Side-chain changes in a minibinder against a Stappiaceae DUF930 protein

The binder covered two neighboring surfaces of a DUF930 domain-containing protein from Stappiaceae: a largely helical face bordered by charged residues, and a strand surface offering aromatic and small nonpolar side chains. The first helix of the 65-residue minibinder lay along the former and its third helix along the latter. All structures and binding effects described here were predicted rather than measured.

Target sequence: MSATGYYASDVLKDPRSSQARQALTQVTGDDRIEQLCALEAMEQVRHTLPDFRPTRLVPHALRNSFRKDNVVFAPAGALRSNRIWYEIAYKCQLDAGGSAITAFEYALGAPIVRAQWDELGLAPIH

Starting binder sequence: PLPEDLDEDSEDGRYYNLLLNIQYNMERYRRRREETGTSPFELGAEEGSEEDFDDRFERLERRYQ

Here is the predicted structure of the unmutated complex.
Amino acid sequence: MSATGYYASDVLKDPRSSQARQALTQVTGDDRIEQLCALEAMEQVRHTLPDFRPTRLVPHALRNSFRKDNVVFAPAGALRSNRIWYEIAYKCQLDAGGSAITAFEYALGAPIVRAQWDELGLAPIH
Amino acid sequence: PLPEDLDEDSEDGRYYNLLLNIQYNMERYRRRREETGTSPFELGAEEGSEEDFDDRFERLERRYQ
Repeated sequence: MSATGYYASDVLKDPRSSQARQALTQVTGDDRIEQLCALEAMEQVRHTLPDFRPTRLVPHALRNSFRKDNVVFAPAGALRSNRIWYEIAYKCQLDAGGSAITAFEYALGAPIVRAQWDELGLAPIH
Repeated sequence: PLPEDLDEDSEDGRYYNLLLNIQYNMERYRRRREETGTSPFELGAEEGSEEDFDDRFERLERRYQ
């Protein structure tokens, strides 16, 4: 799914996100960029798939994410919605400063087998 | 941690979950560095492959349709 809009900056500007913004400033380097892209992924899914209410996303759940130029690739992430973890892959293009997302595509996959959650460090958050 | 009476699916729960998600992944970054000395995220890495990404991306698209 290719994005028609980008949500992360608007969500982070919301007064209700003040603690999340502050926590994000404590994340350094490329970890912060990975978290910014994860936020966008959750919002893109929320806005395009009305049955989904994402609460967590681990970009590196099954494979490490990586960066090439200004594009972050998450080939094997896990997204939690409705108390189930799903496979997700996405790529997240950033501007030269690494502060704004300029392109985003994602593909949501099947539920991750419940037996695998502990091995992958995916909490069964109730 | 999410307050016990806050519904994670509500609007208020949604914004609180942004904080919890960052904290969740910060703990995962910390644990990985303690155990292996490396970050799960790779900078400009030749080790990451766009070809492998494209293959997995297409596989997920086919399965979810």

Each step changed binder residues in the working design, the best one found up to that point.

Changing leucine 19 to tyrosine, proline 40 to isoleucine and tyrosine 64 to arginine was computed to be neutral. Tyr19 and Ile40 reached target Ala23 and Asn64, respectively, and Arg64 hydrogen-bonded to the backbone of target Leu108. Packing lost elsewhere may have offset these gains.

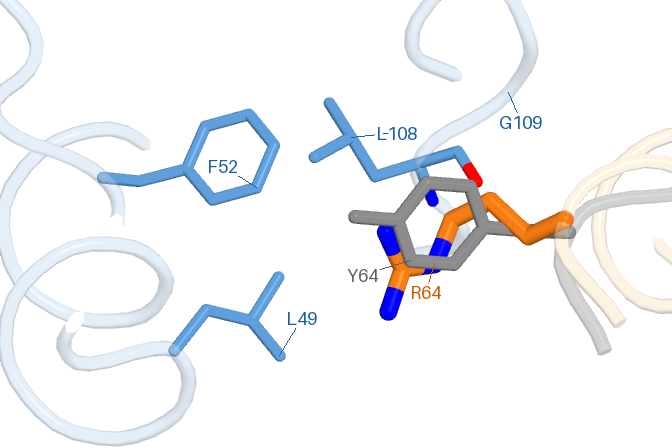
Tyrosine 64 to arginine near target Leu108 and Gly109, with the old side chain gray, the new one orange and target residues blue. Only one of the repeated predictions is pictured each time, with dashes for its possible hydrogen bonds; the text counts only contacts that most of the models share.

Aspartate 9 to tyrosine with methionine 26 to glutamine made no appreciable computed difference. Tyr9 rested against target Arg53. Gln26 hydrogen-bonded to target Gln35, but binder Asn25 and Tyr29 stopped doing so, suggesting a mere exchange of partners.

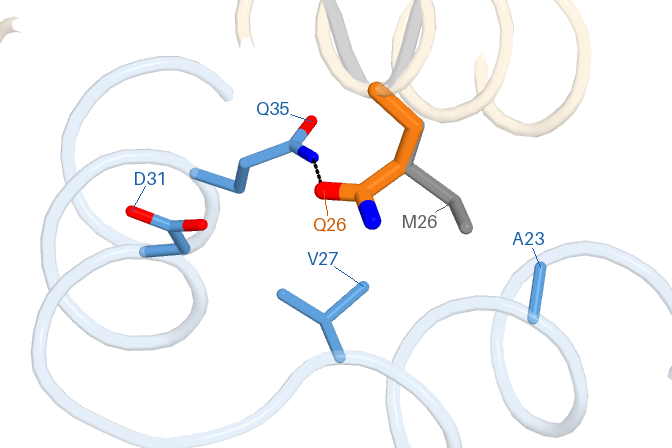
Methionine 26 to glutamine near target Val27 and Gln35.

Pairing aspartate 9 to tyrosine with proline 40 to isoleucine was also computed to be neutral. Added packing against target Arg53 and Asn64, both polar loop residues, apparently offered little.

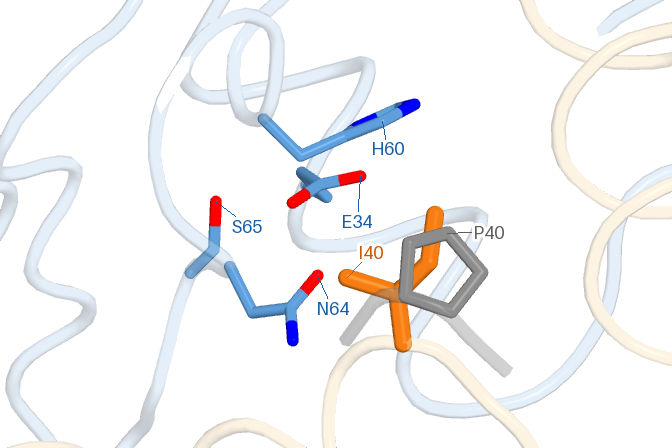
Proline 40 to isoleucine beside target His60 and Asn64.

Arginine 32 to proline with arginine 56 to histidine was computed to be unfavorable. Binder His56 kept a hydrogen bond to the backbone of target Pro75 but lacked arginine's packing and its salt bridge to target Glu87. Proline may also have strained the first helix.

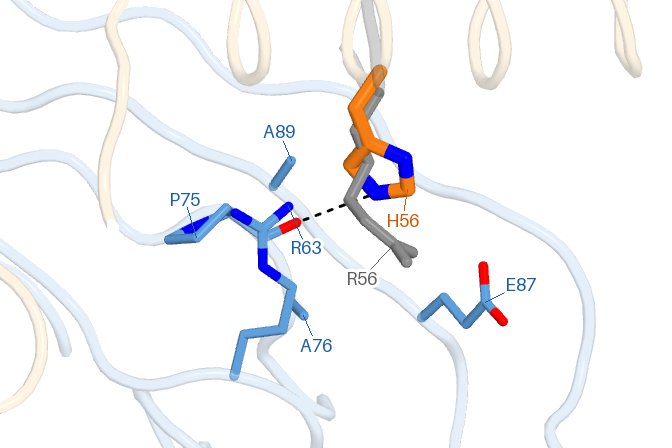
Arginine 56 to histidine near target Pro75, Ala76 and Glu87.

For tyrosine 15 to glutamate with leucine 20 to isoleucine, the computed effect was unfavorable. Ile20 still touched target Arg56, but Glu15 lost tyrosine's packing and hydrogen bond with target Asp14, whose charge may have repelled it.

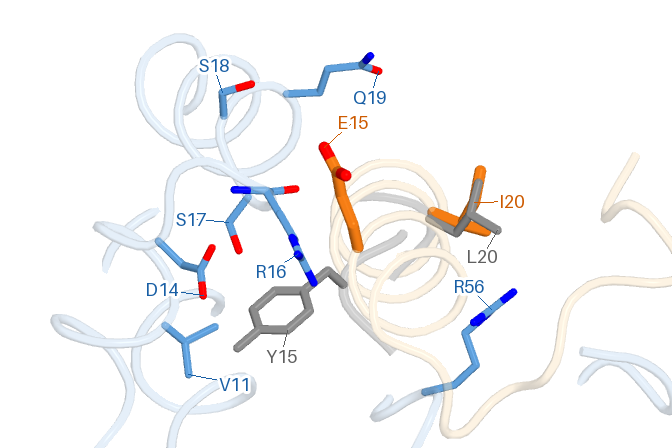
Tyrosine 15 to glutamate and leucine 20 to isoleucine with target Asp14, Arg16 and Arg56.

Changing tyrosine 24 to histidine and arginine 33 to isoleucine was computed to be neutral. Tyr24's hydrogen bonds to the backbones of target Gly121 and Ala123 disappeared, as did Arg33's salt bridge to target Asp31, so these seemed dispensable here.

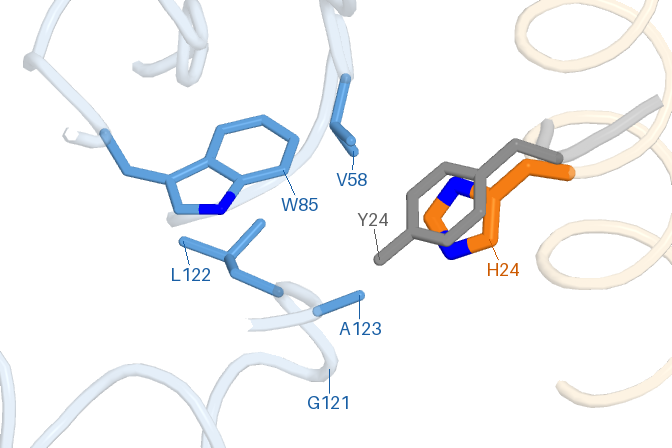
Tyrosine 24 to histidine near target Val58, Gly121 and Ala123.

Together, leucine 19 to tyrosine, arginine 63 to tyrosine and tyrosine 64 to arginine were computed to be favorable and entered the working design. Binder position 63 traded a salt bridge with target Glu87 for packing against target Gly109 and Ala110, small residues that can accommodate a flat ring. Arg64 bonded to the backbones of target Leu108 and Gly109, and Tyr19 again reached target Ala23. Those two changes had been neutral alongside Ile40, which suggested a role for Tyr63 without isolating it.

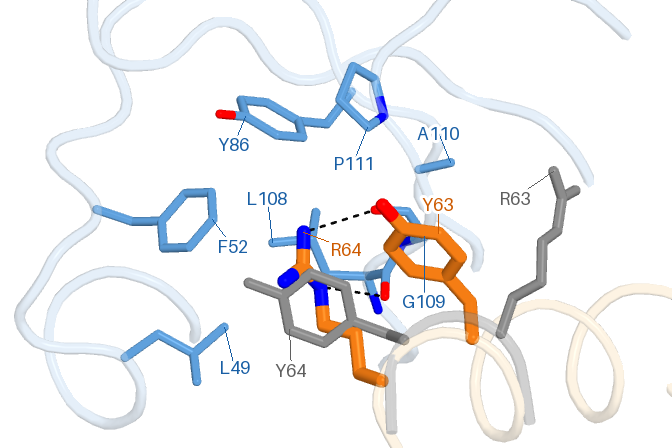
Tyrosine 64 to arginine and arginine 63 to tyrosine beside target Leu108, Gly109 and Ala110.

The step combining leucine 18 to arginine and tyrosine 24 to glutamate was computed to be favorable, and both were kept. Leu18 had only grazed the target, whereas Arg18 lay against target Leu39 and Met42, paired with Glu43 and bonded to the Pro54 backbone. Glu24 exchanged tyrosine's contacts for a salt bridge to target Arg56. Better charge matching plausibly explained the joint gain.

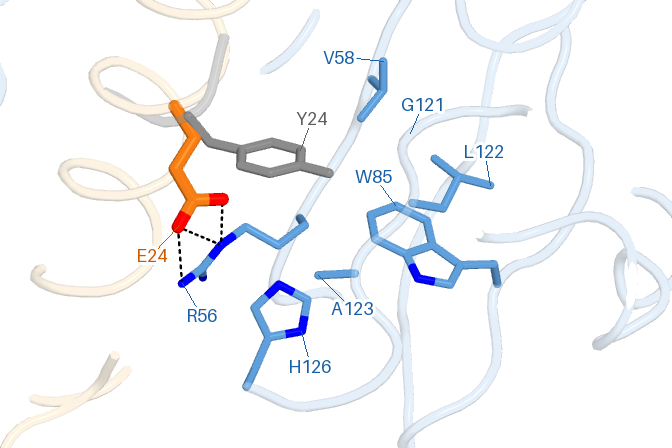
Tyrosine 24 to glutamate near target Arg56 and Val58.

Tyrosine 15 to glutamine, phenylalanine 41 to asparagine and glycine 44 to aspartate had a neutral computed effect. Gln15 lost target Asp14, and Asp44 found no lasting partner. Asn41 replaced broad packing with hydrogen bonds to target Asp31 and Glu34, perhaps compensating.

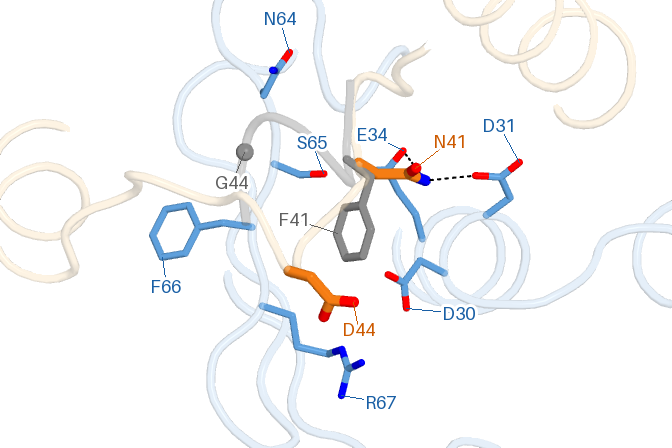
Phenylalanine 41 to asparagine and glycine 44 to aspartate near target Asp31, Glu34 and Asn64.

Glutamine 23 to glutamate with leucine 43 to isoleucine left the prediction essentially unchanged. Before and after, these positions only brushed target Ala23 and Asn64, respectively.

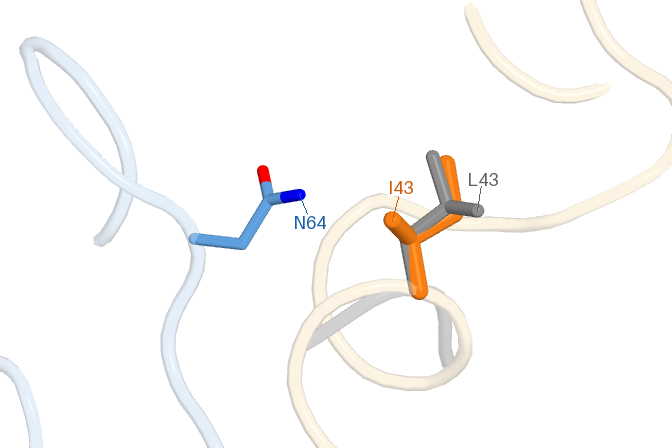
Leucine 43 to isoleucine beside target Asn64.

Changing proline 40 to alanine and phenylalanine 53 to tyrosine was computed to be neutral. Ala40 still touched target His60. Tyr53 preserved the ring's packing and added hydrogen bonds to target Glu105 and the Lys91 backbone, which may only have repaid the cost of removing water from its hydroxyl.

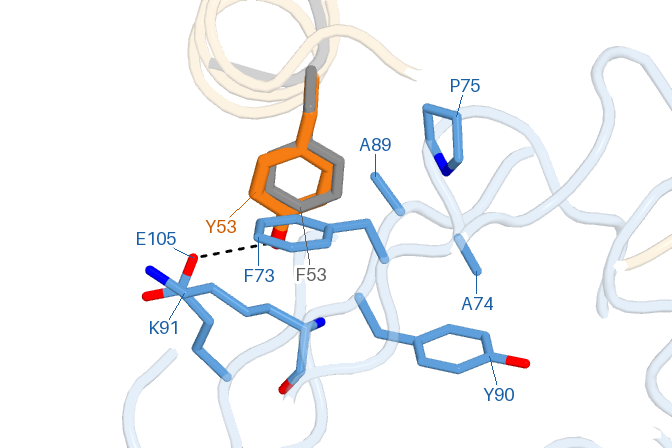
Phenylalanine 53 to tyrosine among target Phe73, Lys91 and Glu105.

Aspartate 12 to glutamate with phenylalanine 41 to histidine was computed to be favorable, and both joined the working design. The longer Glu12 kept the salt bridge to target Arg16 and added packing against it. His41 left target Ser65, Phe66, Arg67 and Val72 but hydrogen-bonded to target Asp31 while still touching Asp30 and Glu34. A polar ring probably suited this acidic patch, although neither change was tested alone.

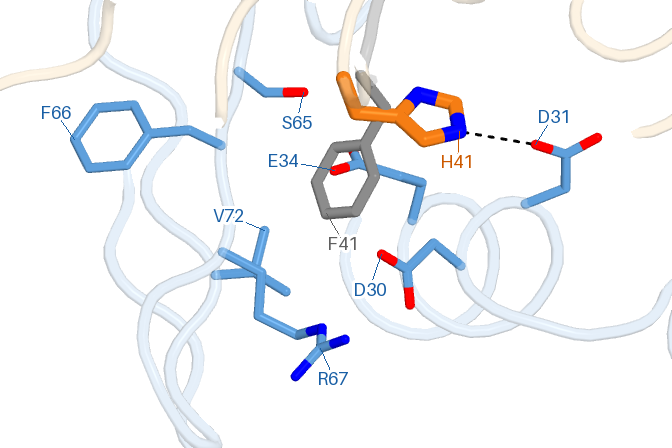
Phenylalanine 41 to histidine near target Asp30, Asp31 and Glu34.

The combination of tyrosine 29 to arginine, arginine 33 to glutamine and phenylalanine 53 to tryptophan was computed to be strongly unfavorable. Arg29 formed salt bridges with target Asp31 and Glu34, while position 33 lost its own. Trp53 left target Ala74 and took over target Ala89 from binder Phe57. Crowding was possible, but the contacts did not clearly explain so large a loss.

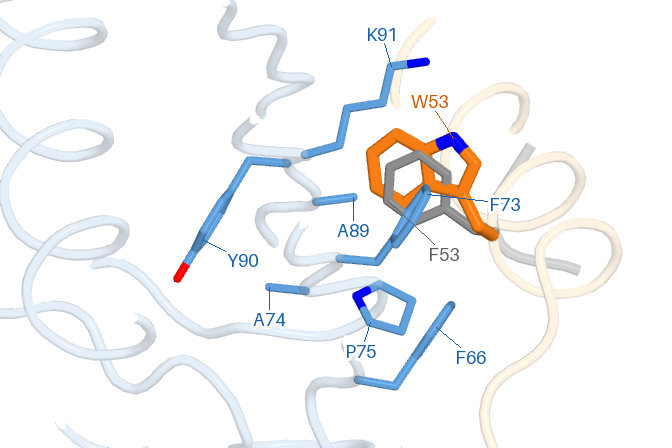
Phenylalanine 53 to tryptophan among target Phe73, Ala74 and Ala89.

With aspartate 52 to glycine, arginine 59 to lysine and tyrosine 63 to aspartate, the computed effect was strongly unfavorable. Binder positions 52 and 59 lost salt bridges to target Arg63 and Glu87, respectively, and the ring covering target Gly109 and Ala110 was gone. Glycine may also have loosened the third helix.

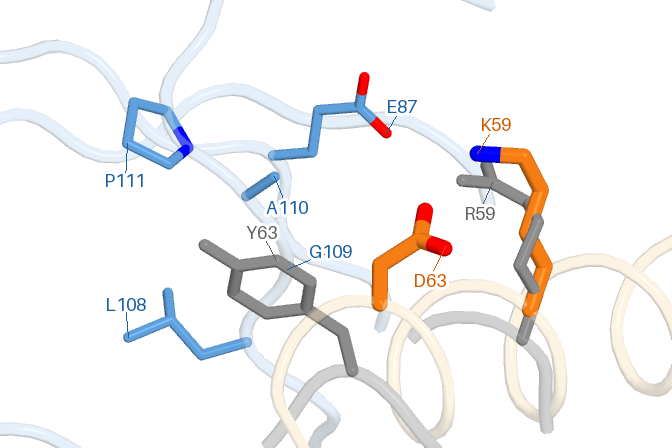
Tyrosine 63 to aspartate and arginine 59 to lysine near target Glu87, Gly109 and Ala110.

Changing aspartate 9 to serine, tyrosine 19 to tryptophan and glutamate 50 to aspartate was computed to be unfavorable. Ser9 lost the salt bridge that Asp9 had by then formed with target Arg53, and Trp19 missed target Ala23. The shorter Asp50 paired with target Lys68 but no longer reached target Phe73.

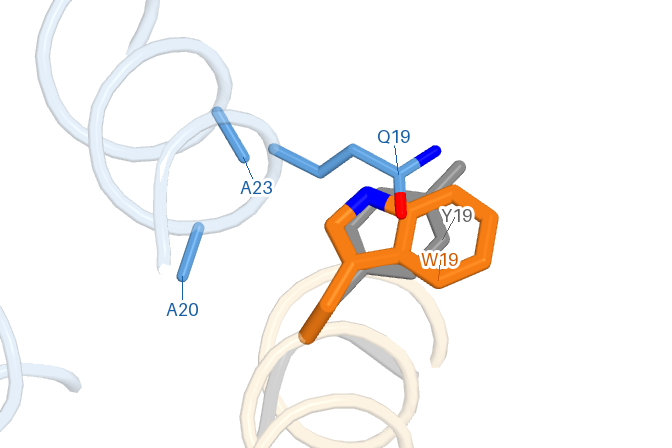
Tyrosine 19 to tryptophan beside target Gln19, Ala20 and Ala23.

Leucine 20 to threonine, glutamate 50 to leucine and arginine 64 to leucine were together computed to be strongly unfavorable. Thr20 still met target Arg56, and Leu50 added target Phe66 to its neighbors. Leu64, however, could not reproduce arginine's hydrogen bonds to the backbones of target Leu108 and Gly109, a plausible but unisolated cause.

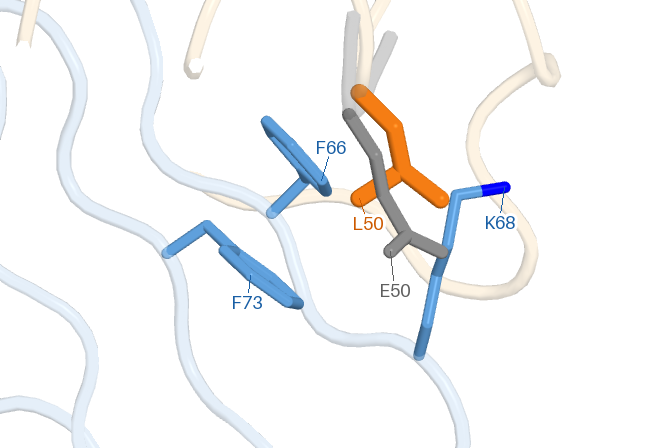
Glutamate 50 to leucine near target Phe66, Lys68 and Phe73.

The best design overall carried Glu12, Arg18, Tyr19, Glu24, His41, Tyr63 and Arg64. It was computed to be far more favorable than the start, with a confidently predicted interface.

Final binder sequence: PLPEDLDEDSEEGRYYNRYLNIQENMERYRRRREETGTSPHELGAEEGSEEDFDDRFERLERYRQ

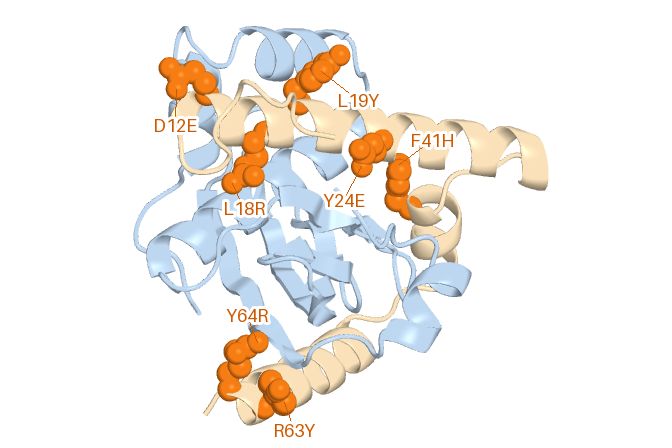
The final complex, with the target pale blue, the binder pale orange and side chains differing from the start as orange spheres.

Along the binder's first helix, the predictions favored complementary charges: Glu12, Arg18 and Glu24 facing target Arg16, Glu43 and Arg56, respectively, with binder Tyr15 and Tyr19 supplying packing. At binder position 41, they favored a design with a polar ring against the acidic patch. On the third helix, they favored phenylalanine or tyrosine at 53, beside the unvaried Phe57 and Leu60, along with tyrosine at 63, a backbone-bonding arginine at 64, and salt bridges from Asp52, Arg56 and Arg59. Because changes came in groups, these preferences remained inferences, as did the binder features to avoid: proline at 32 or glycine at 52 within helices, acids at 15 or 63, tryptophan at 19 or 53, and leucine at 64.